Minibinder mutants against an Acinetobacter SseB N-terminal domain-containing protein

The target is the SseB protein N-terminal domain-containing protein from Acinetobacter.

Target sequence: MSNPHLDALFQQAAENPENTPEFLKQLLLSDIYCLGLAQANGRIQFRMLQTEHGEQAIPFFLSSETIRADLGAGEPYMSMPARKLLEMTQGAILVLNPTSSYSKEFSADEIEFLLQAEFA

Starting binder sequence: MAEEEEGDERIIIIDLEIDLDDDDDDDDIYITFEFDENGRLKSVKLRRRNDEEEEEVPVKIRTREVRFKARRWLRFSFLDELRRYMRRHRRR

A model of the two together, with the target as the first chain:
Amino acid sequence: MSNPHLDALFQQAAENPENTPEFLKQLLLSDIYCLGLAQANGRIQFRMLQTEHGEQAIPFFLSSETIRADLGAGEPYMSMPARKLLEMTQGAILVLNPTSSYSKEFSADEIEFLLQAEFA
Amino acid sequence: MAEEEEGDERIIIIDLEIDLDDDDDDDDIYITFEFDENGRLKSVKLRRRNDEEEEEVPVKIRTREVRFKARRWLRFSFLDELRRYMRRHRRR
């Protein structure tokens, strides 16, 4: 299910940078969706994208409905806390909502800062 | 508005075959991605929270073409606002 509040916060941060901390604080408290599937045989599928520029990145989405609409109803996805995704995928670039007009690449500097940040 | 018609993107399916032991619900898996100088995935390593050792995970790469418009630009800067926020809240 989507998190409409988180989607609205993302758009508010995009429209007014002063809202960035509010979005990021809520993001780190939220579950997000990434591509892949935990299989019953104990295997995990995890999917990445490669841009035409050659960069490989881990896509994640604020809602499962975006995945179904843009990649197909059969696209496997998993939900997890955003903080856990950031912690468990070291070395990778993350891309939020890559199939939308509004997307955000998280660089290594941003990820490191987010993991060390203490929001009041 | 912006020119966002540049690049079609493809989803590269990179299957990570992570064999969990028969007992784990395992919220503590950490995956480290290493890339070569051409930006291609070189290795994937798995570490569990209580282990310091990483083990290399077999990777099966399949290509599936999914076309979508992707843009790598921002209308705002996260780092500038984060720095302001942290200065306002440093050790208070």

All structures and binding effects here are predicted rather than measured, and may be mistaken.

1. Binding is evaluated for I to L at position 31 with F to W at position 78, which together are predicted to help. In a binder loop, F78 rests against target T20, F23, L24, K104 and F106. W78 keeps these, reaches target F10 and A13, and adds a backbone hydrogen bond with target E110. Binder position 31, in strand 2, stops packing against target M88 but keeps its backbone bonds. The larger ring may fill a mostly hydrophobic pocket better, though neither mutation is tested alone. This mutant becomes the running best.

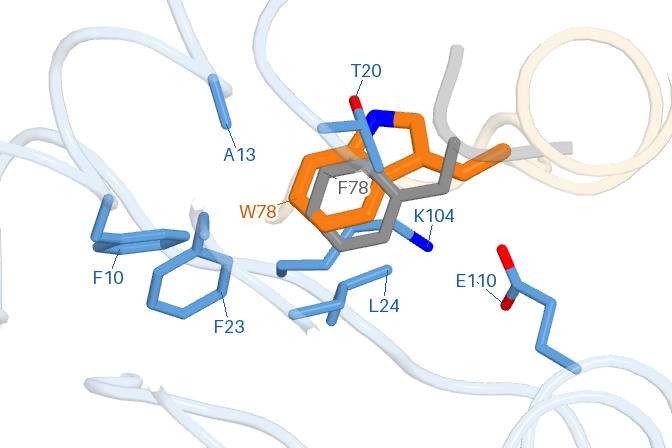
F to W at position 78, with the old side chain gray, the new one orange, and target F10, A13, T20, F23, L24, K104 and E110 blue. Here and below, any dashes link polar atoms that lie close in one sampled model; the text counts only contacts that most of the models share.

2. With E to I at position 17, V to I at position 59 and F to R at position 76, the modelled association with the target seems to improve. In binder strand 1, I17 trades a salt bridge with target R43 for packing against R43 and Q45. Binder R76 keeps a backbone bond to target K104 and adds contact with target P17, while position 59 makes no lasting contact. Isoleucine suits a strand, but the credit cannot be divided. All three mutations are carried forward.

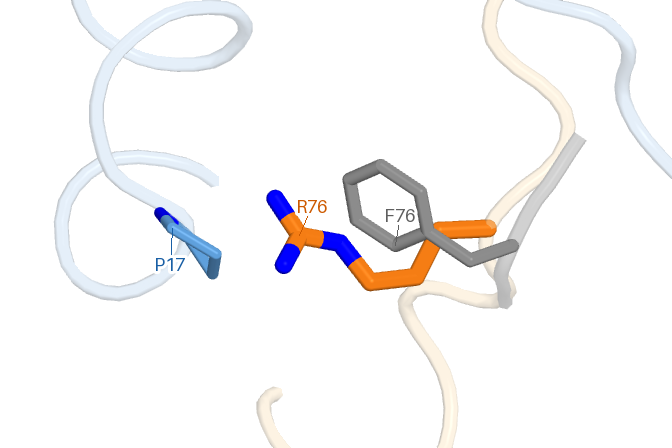
F to R at position 76, beside target P17.

3. F to I at position 68 vs. the running best, in predicted binding: advantage to the running best. In binder strand 4, F68 lies against target P98 and T99. I68 keeps T99 but exchanges P98 for target L71. Aromatic rings pack well against proline, so losing that pairing may be the cost.

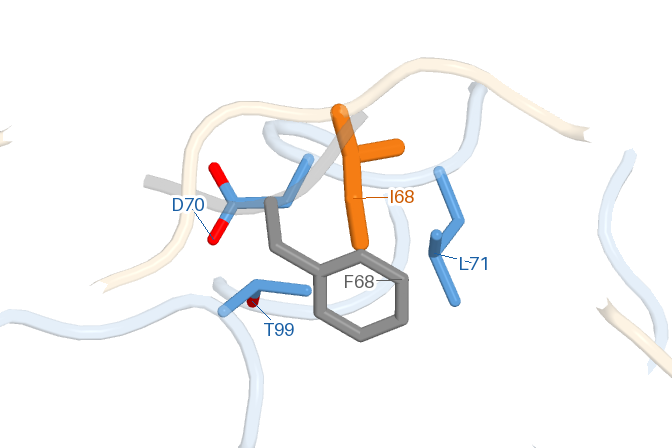
F to I at position 68, with the old binder laid onto the new pose, near target D70, L71 and T99.

4. Binding is evaluated for Y to W at position 30, which is predicted to hurt. Binder Y30, in strand 2, only grazes target E87 and M88, and W30 merely brushes these and target Q90. The extra bulk apparently finds no pocket to fill. Hydrogen bonds are both gained and lost elsewhere, so the contacts do not clearly explain the decline.

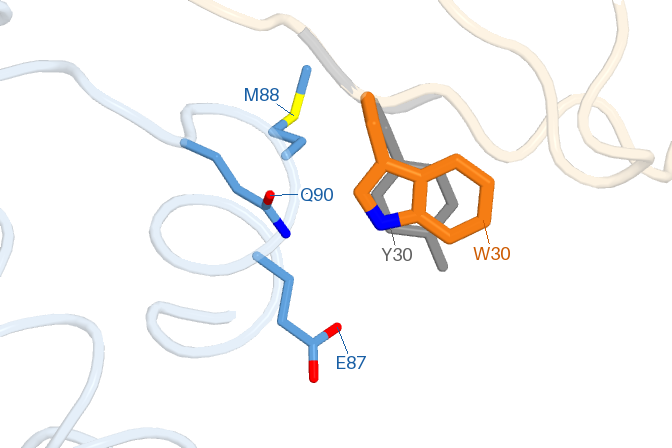
Y to W at position 30, near target E87, M88 and Q90.

5. With D to I at position 26, the computed association seems to improve. Binder D26, in a loop, makes only glancing contact with target K84, whereas I26 settles against target I44. Binder D27 and I29 also gain backbone hydrogen bonds to target K84. Replacing a little-used charge with a hydrophobic contact plausibly seats the whole loop better. The mutation joins the running best.

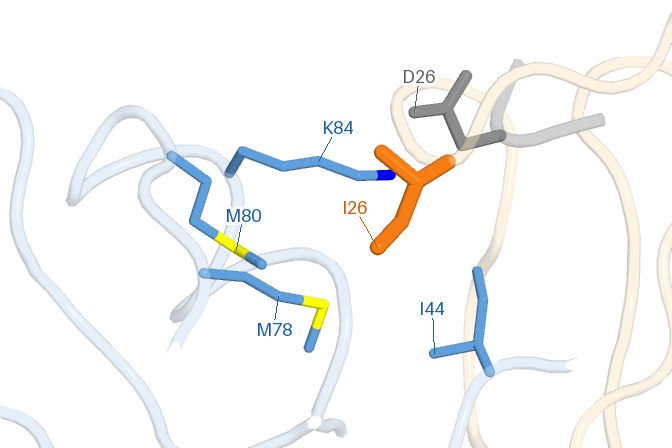
D to I at position 26, among target I44, M78, M80 and K84.

6. L to S at position 41 vs. the running best, in predicted binding: the running best has the advantage. This binder loop position keeps its backbone bond to target Q56, and serine adds another hydrogen bond to it. Elsewhere, contacts along binder strand 1 are rearranged. The new bond may not repay the loss of leucine's hydrophobic bulk, since polar groups must give up water to pair.

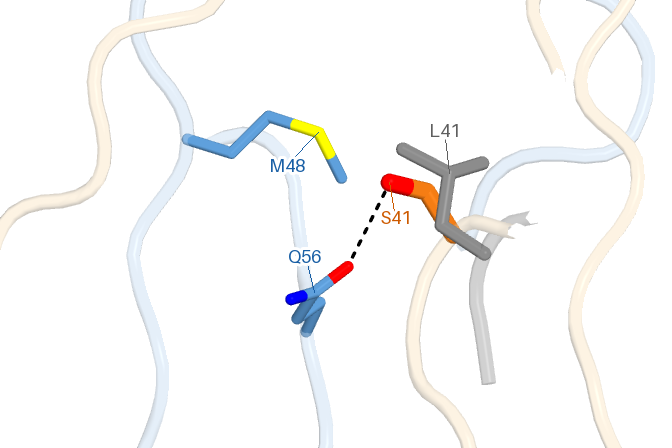
L to S at position 41, beside target M48 and Q56.

7. Binding is evaluated for D to G at position 28, which is predicted neither to help nor to hurt. Both residues only skim target K84 from a binder loop, suggesting that the aspartate contributes little. Some packing appears elsewhere without evident benefit, and the running best keeps D28.

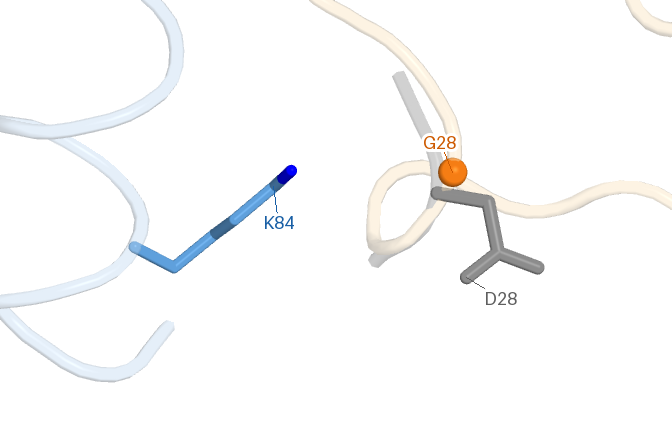
D to G at position 28, near target K84.

8. With Y to E at position 85, the modelled association seems to hold. In the binder helix, Y85 contacts target P21, K25 and F119 and hydrogen-bonds to K25. E85 loses F119 but forms a salt bridge with K25, so the charge pair may offset the lost aromatic contact. The mutation is not kept.

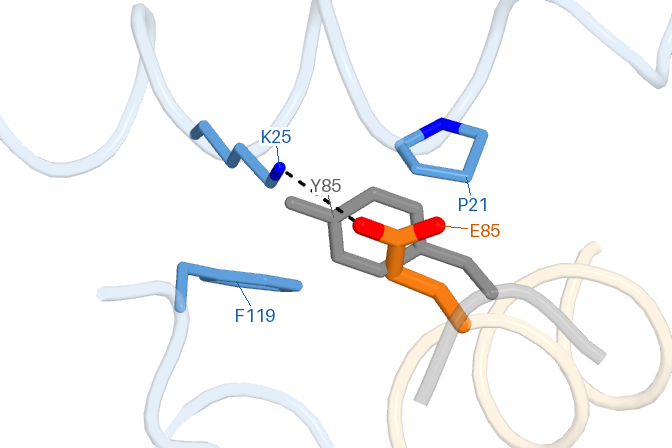
Y to E at position 85, with target P21, K25 and F119.

9. I to D at position 17 with R to F at position 76 vs. the running best: predicted binding favors the running best. Binder I17 packs against target R43 and Q45, which D17 hardly reaches. Binder F76 lacks the backbone bond that R76 makes to target K104. Both sites loosen, and aspartate is a poor strand former, but either mutation could be responsible.

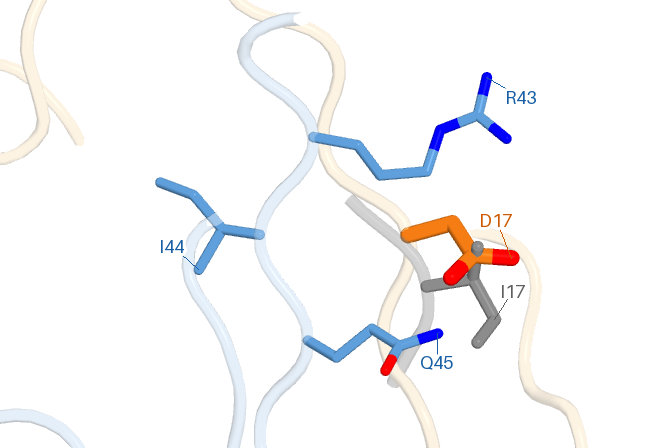
I to D at position 17, beside target R43, I44 and Q45.

10. Binding is evaluated for D to N at position 19, which is expected to leave it about the same. In binder strand 1, the salt bridge from D19 to target R43 becomes a hydrogen bond from N19. A neutral polar partner of similar size seems to serve this arginine about as well as an acid. D19 stays.

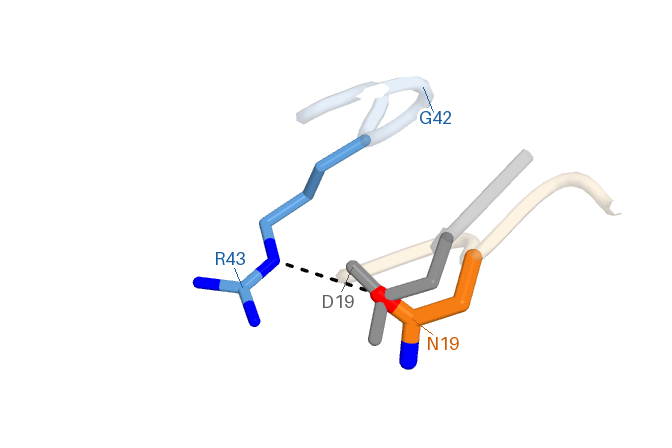
D to N at position 19, near target G42 and R43.

11. With L to R at position 74, the predicted association seems to improve. Binder L74, in a loop, pairs its backbone with target S103 and E105 and leans on target K104. R74 retains backbone bonds to S103 and E105, packs against S103 instead, and hydrogen-bonds to the backbone of target A14. Arginine's length and polar tip probably supply an anchor that leucine cannot. This mutant becomes the running best.

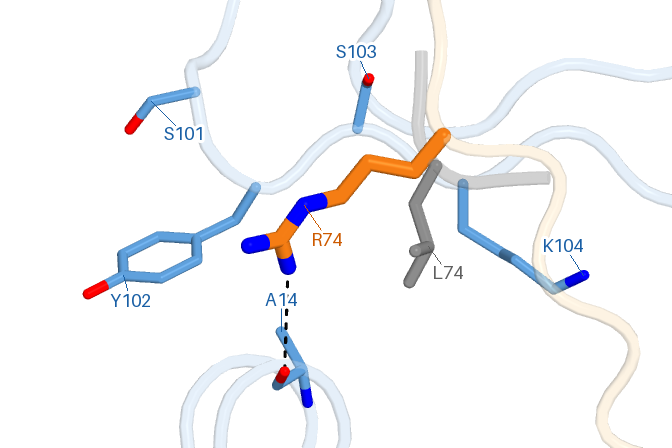
L to R at position 74, with target A14, S101, Y102, S103 and K104.

12. T to P at position 63 vs. the running best, in predicted binding: a large advantage to the running best. Neither residue has a lasting contact with the target, so the contacts do not explain the drop. Proline lacks a backbone amide hydrogen and may distort binder strand 4, which presents R64, V66 and F68 to the target.

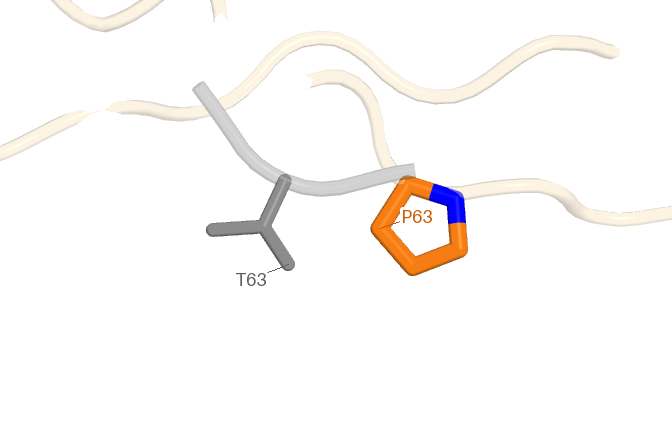
T to P at position 63, with no target residue close enough to be drawn.

13. Binding is evaluated for L to A at position 20, which is predicted to weaken it. Binder L20, in a loop, bonds backbone to backbone with target G42 and rests against target I44. A20 keeps the bond but loses the packing. Although binder I18 now touches I44, that apparently does not replace the longer side chain.

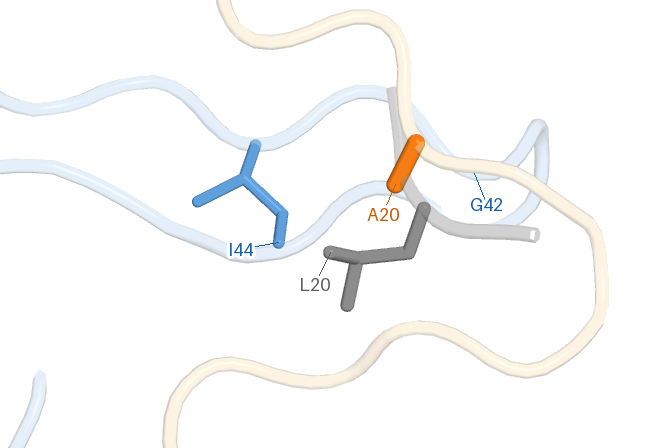
L to A at position 20, beside target G42 and I44.

14. With D to Y at position 19 and L to F at position 41, the computed association seems to deteriorate sharply. Binder Y19 lies against target R43 without the former salt bridge. Binder F41 keeps the backbone bond to target Q56 and reaches target M48, while binder F33 loses M48 and binder L16 loses target F46. The new rings may disturb established packing, but their effects cannot be separated.

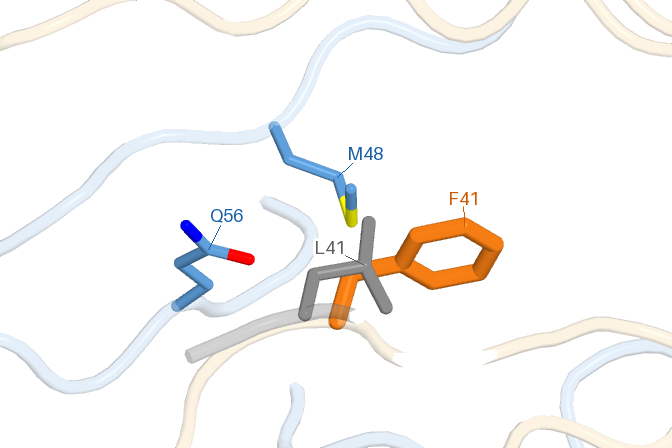
L to F at position 41, near target M48 and Q56.

15. F to W at position 68 with Y to E at position 85 vs. the running best, in modelled binding: the running best comes out ahead. Binder W68 keeps target T99 and gains target L35, L49 and L71, but leaves P98. Binder E85 loses target F119, this time without a salt bridge. Loss of target P98 echoes mutant 3, though either mutation could contribute here.

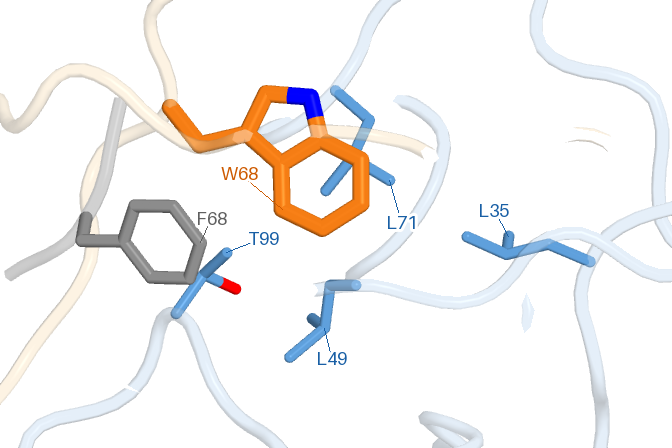
F to W at position 68, with the old binder laid onto the new pose, among target L35, L49, L71 and T99.

16. Binding is evaluated for D to P at position 23, Y to F at position 30 and F to K at position 35, which together are predicted to hurt. Binder P23 gains contact with target G42, and binder F30 still meets target E87. Binder K35 only grazes target Q56, against which F35 packs. Binder L31 and F33 lose their backbone bonds to target Q90, suggesting that strand 2 loosens, though no single mutation can be blamed.

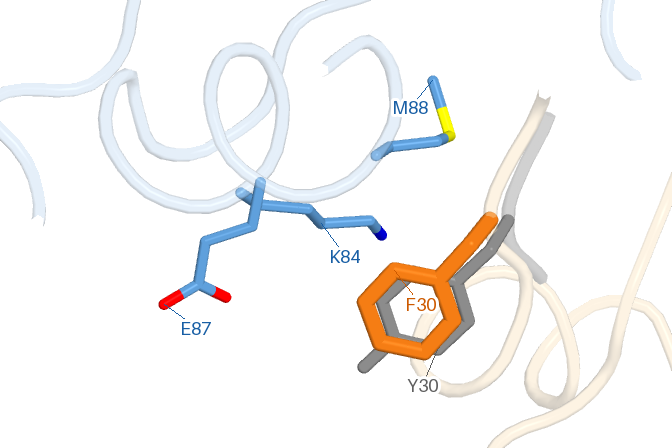
Y to F at position 30, near target K84, E87 and M88.

The best design overall is mutant 11, which accumulates the mutations of mutants 1, 2, 5 and 11. It is predicted to bind far better than the starting binder, and its interface is modelled with confidence.

Final binder sequence: MAEEEEGDERIIIIDLIIDLDDDDDIDDIYLTFEFDENGRLKSVKLRRRNDEEEEEVPIKIRTREVRFKARRWRRRSWLDELRRYMRRHRRR

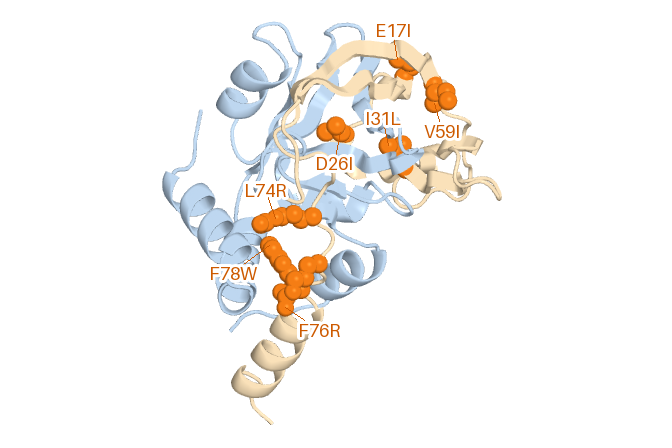
The whole final complex, with the target pale blue, the binder pale orange and side chains that differ from the start as orange spheres.

The predictions favor a binder that pairs its backbone with the target in several places. Binder positions 12 to 20 run along target G42 to Q50, positions 31 and 33 pair with target M88 and Q90, and position 74 bonds to target S103 and E105.

Around this framework they favor hydrophobic side chains: isoleucine at 26 and leucine at 20 against target I44, leucine at 41, and phenylalanine at 68 against target P98. Binder W78, in the pocket around target F23 and F106, and binder I17 and R76 belong to favored combinations, though none is tested alone. Binder F33, W73, L79 and L82 also pack broadly but are never varied. Among polar side chains, arginine is favored at 74, where it reaches the backbone of target A14, and either aspartate or asparagine at 19 serves target R43.

The predictions argue most strongly against proline at binder position 63 and against combining tyrosine at 19 with phenylalanine at 41. They also disfavor small replacements for the leucines at 20 and 41, tryptophan at 30, and changes that pull position 68 away from target P98 or strand 2 away from target Q90.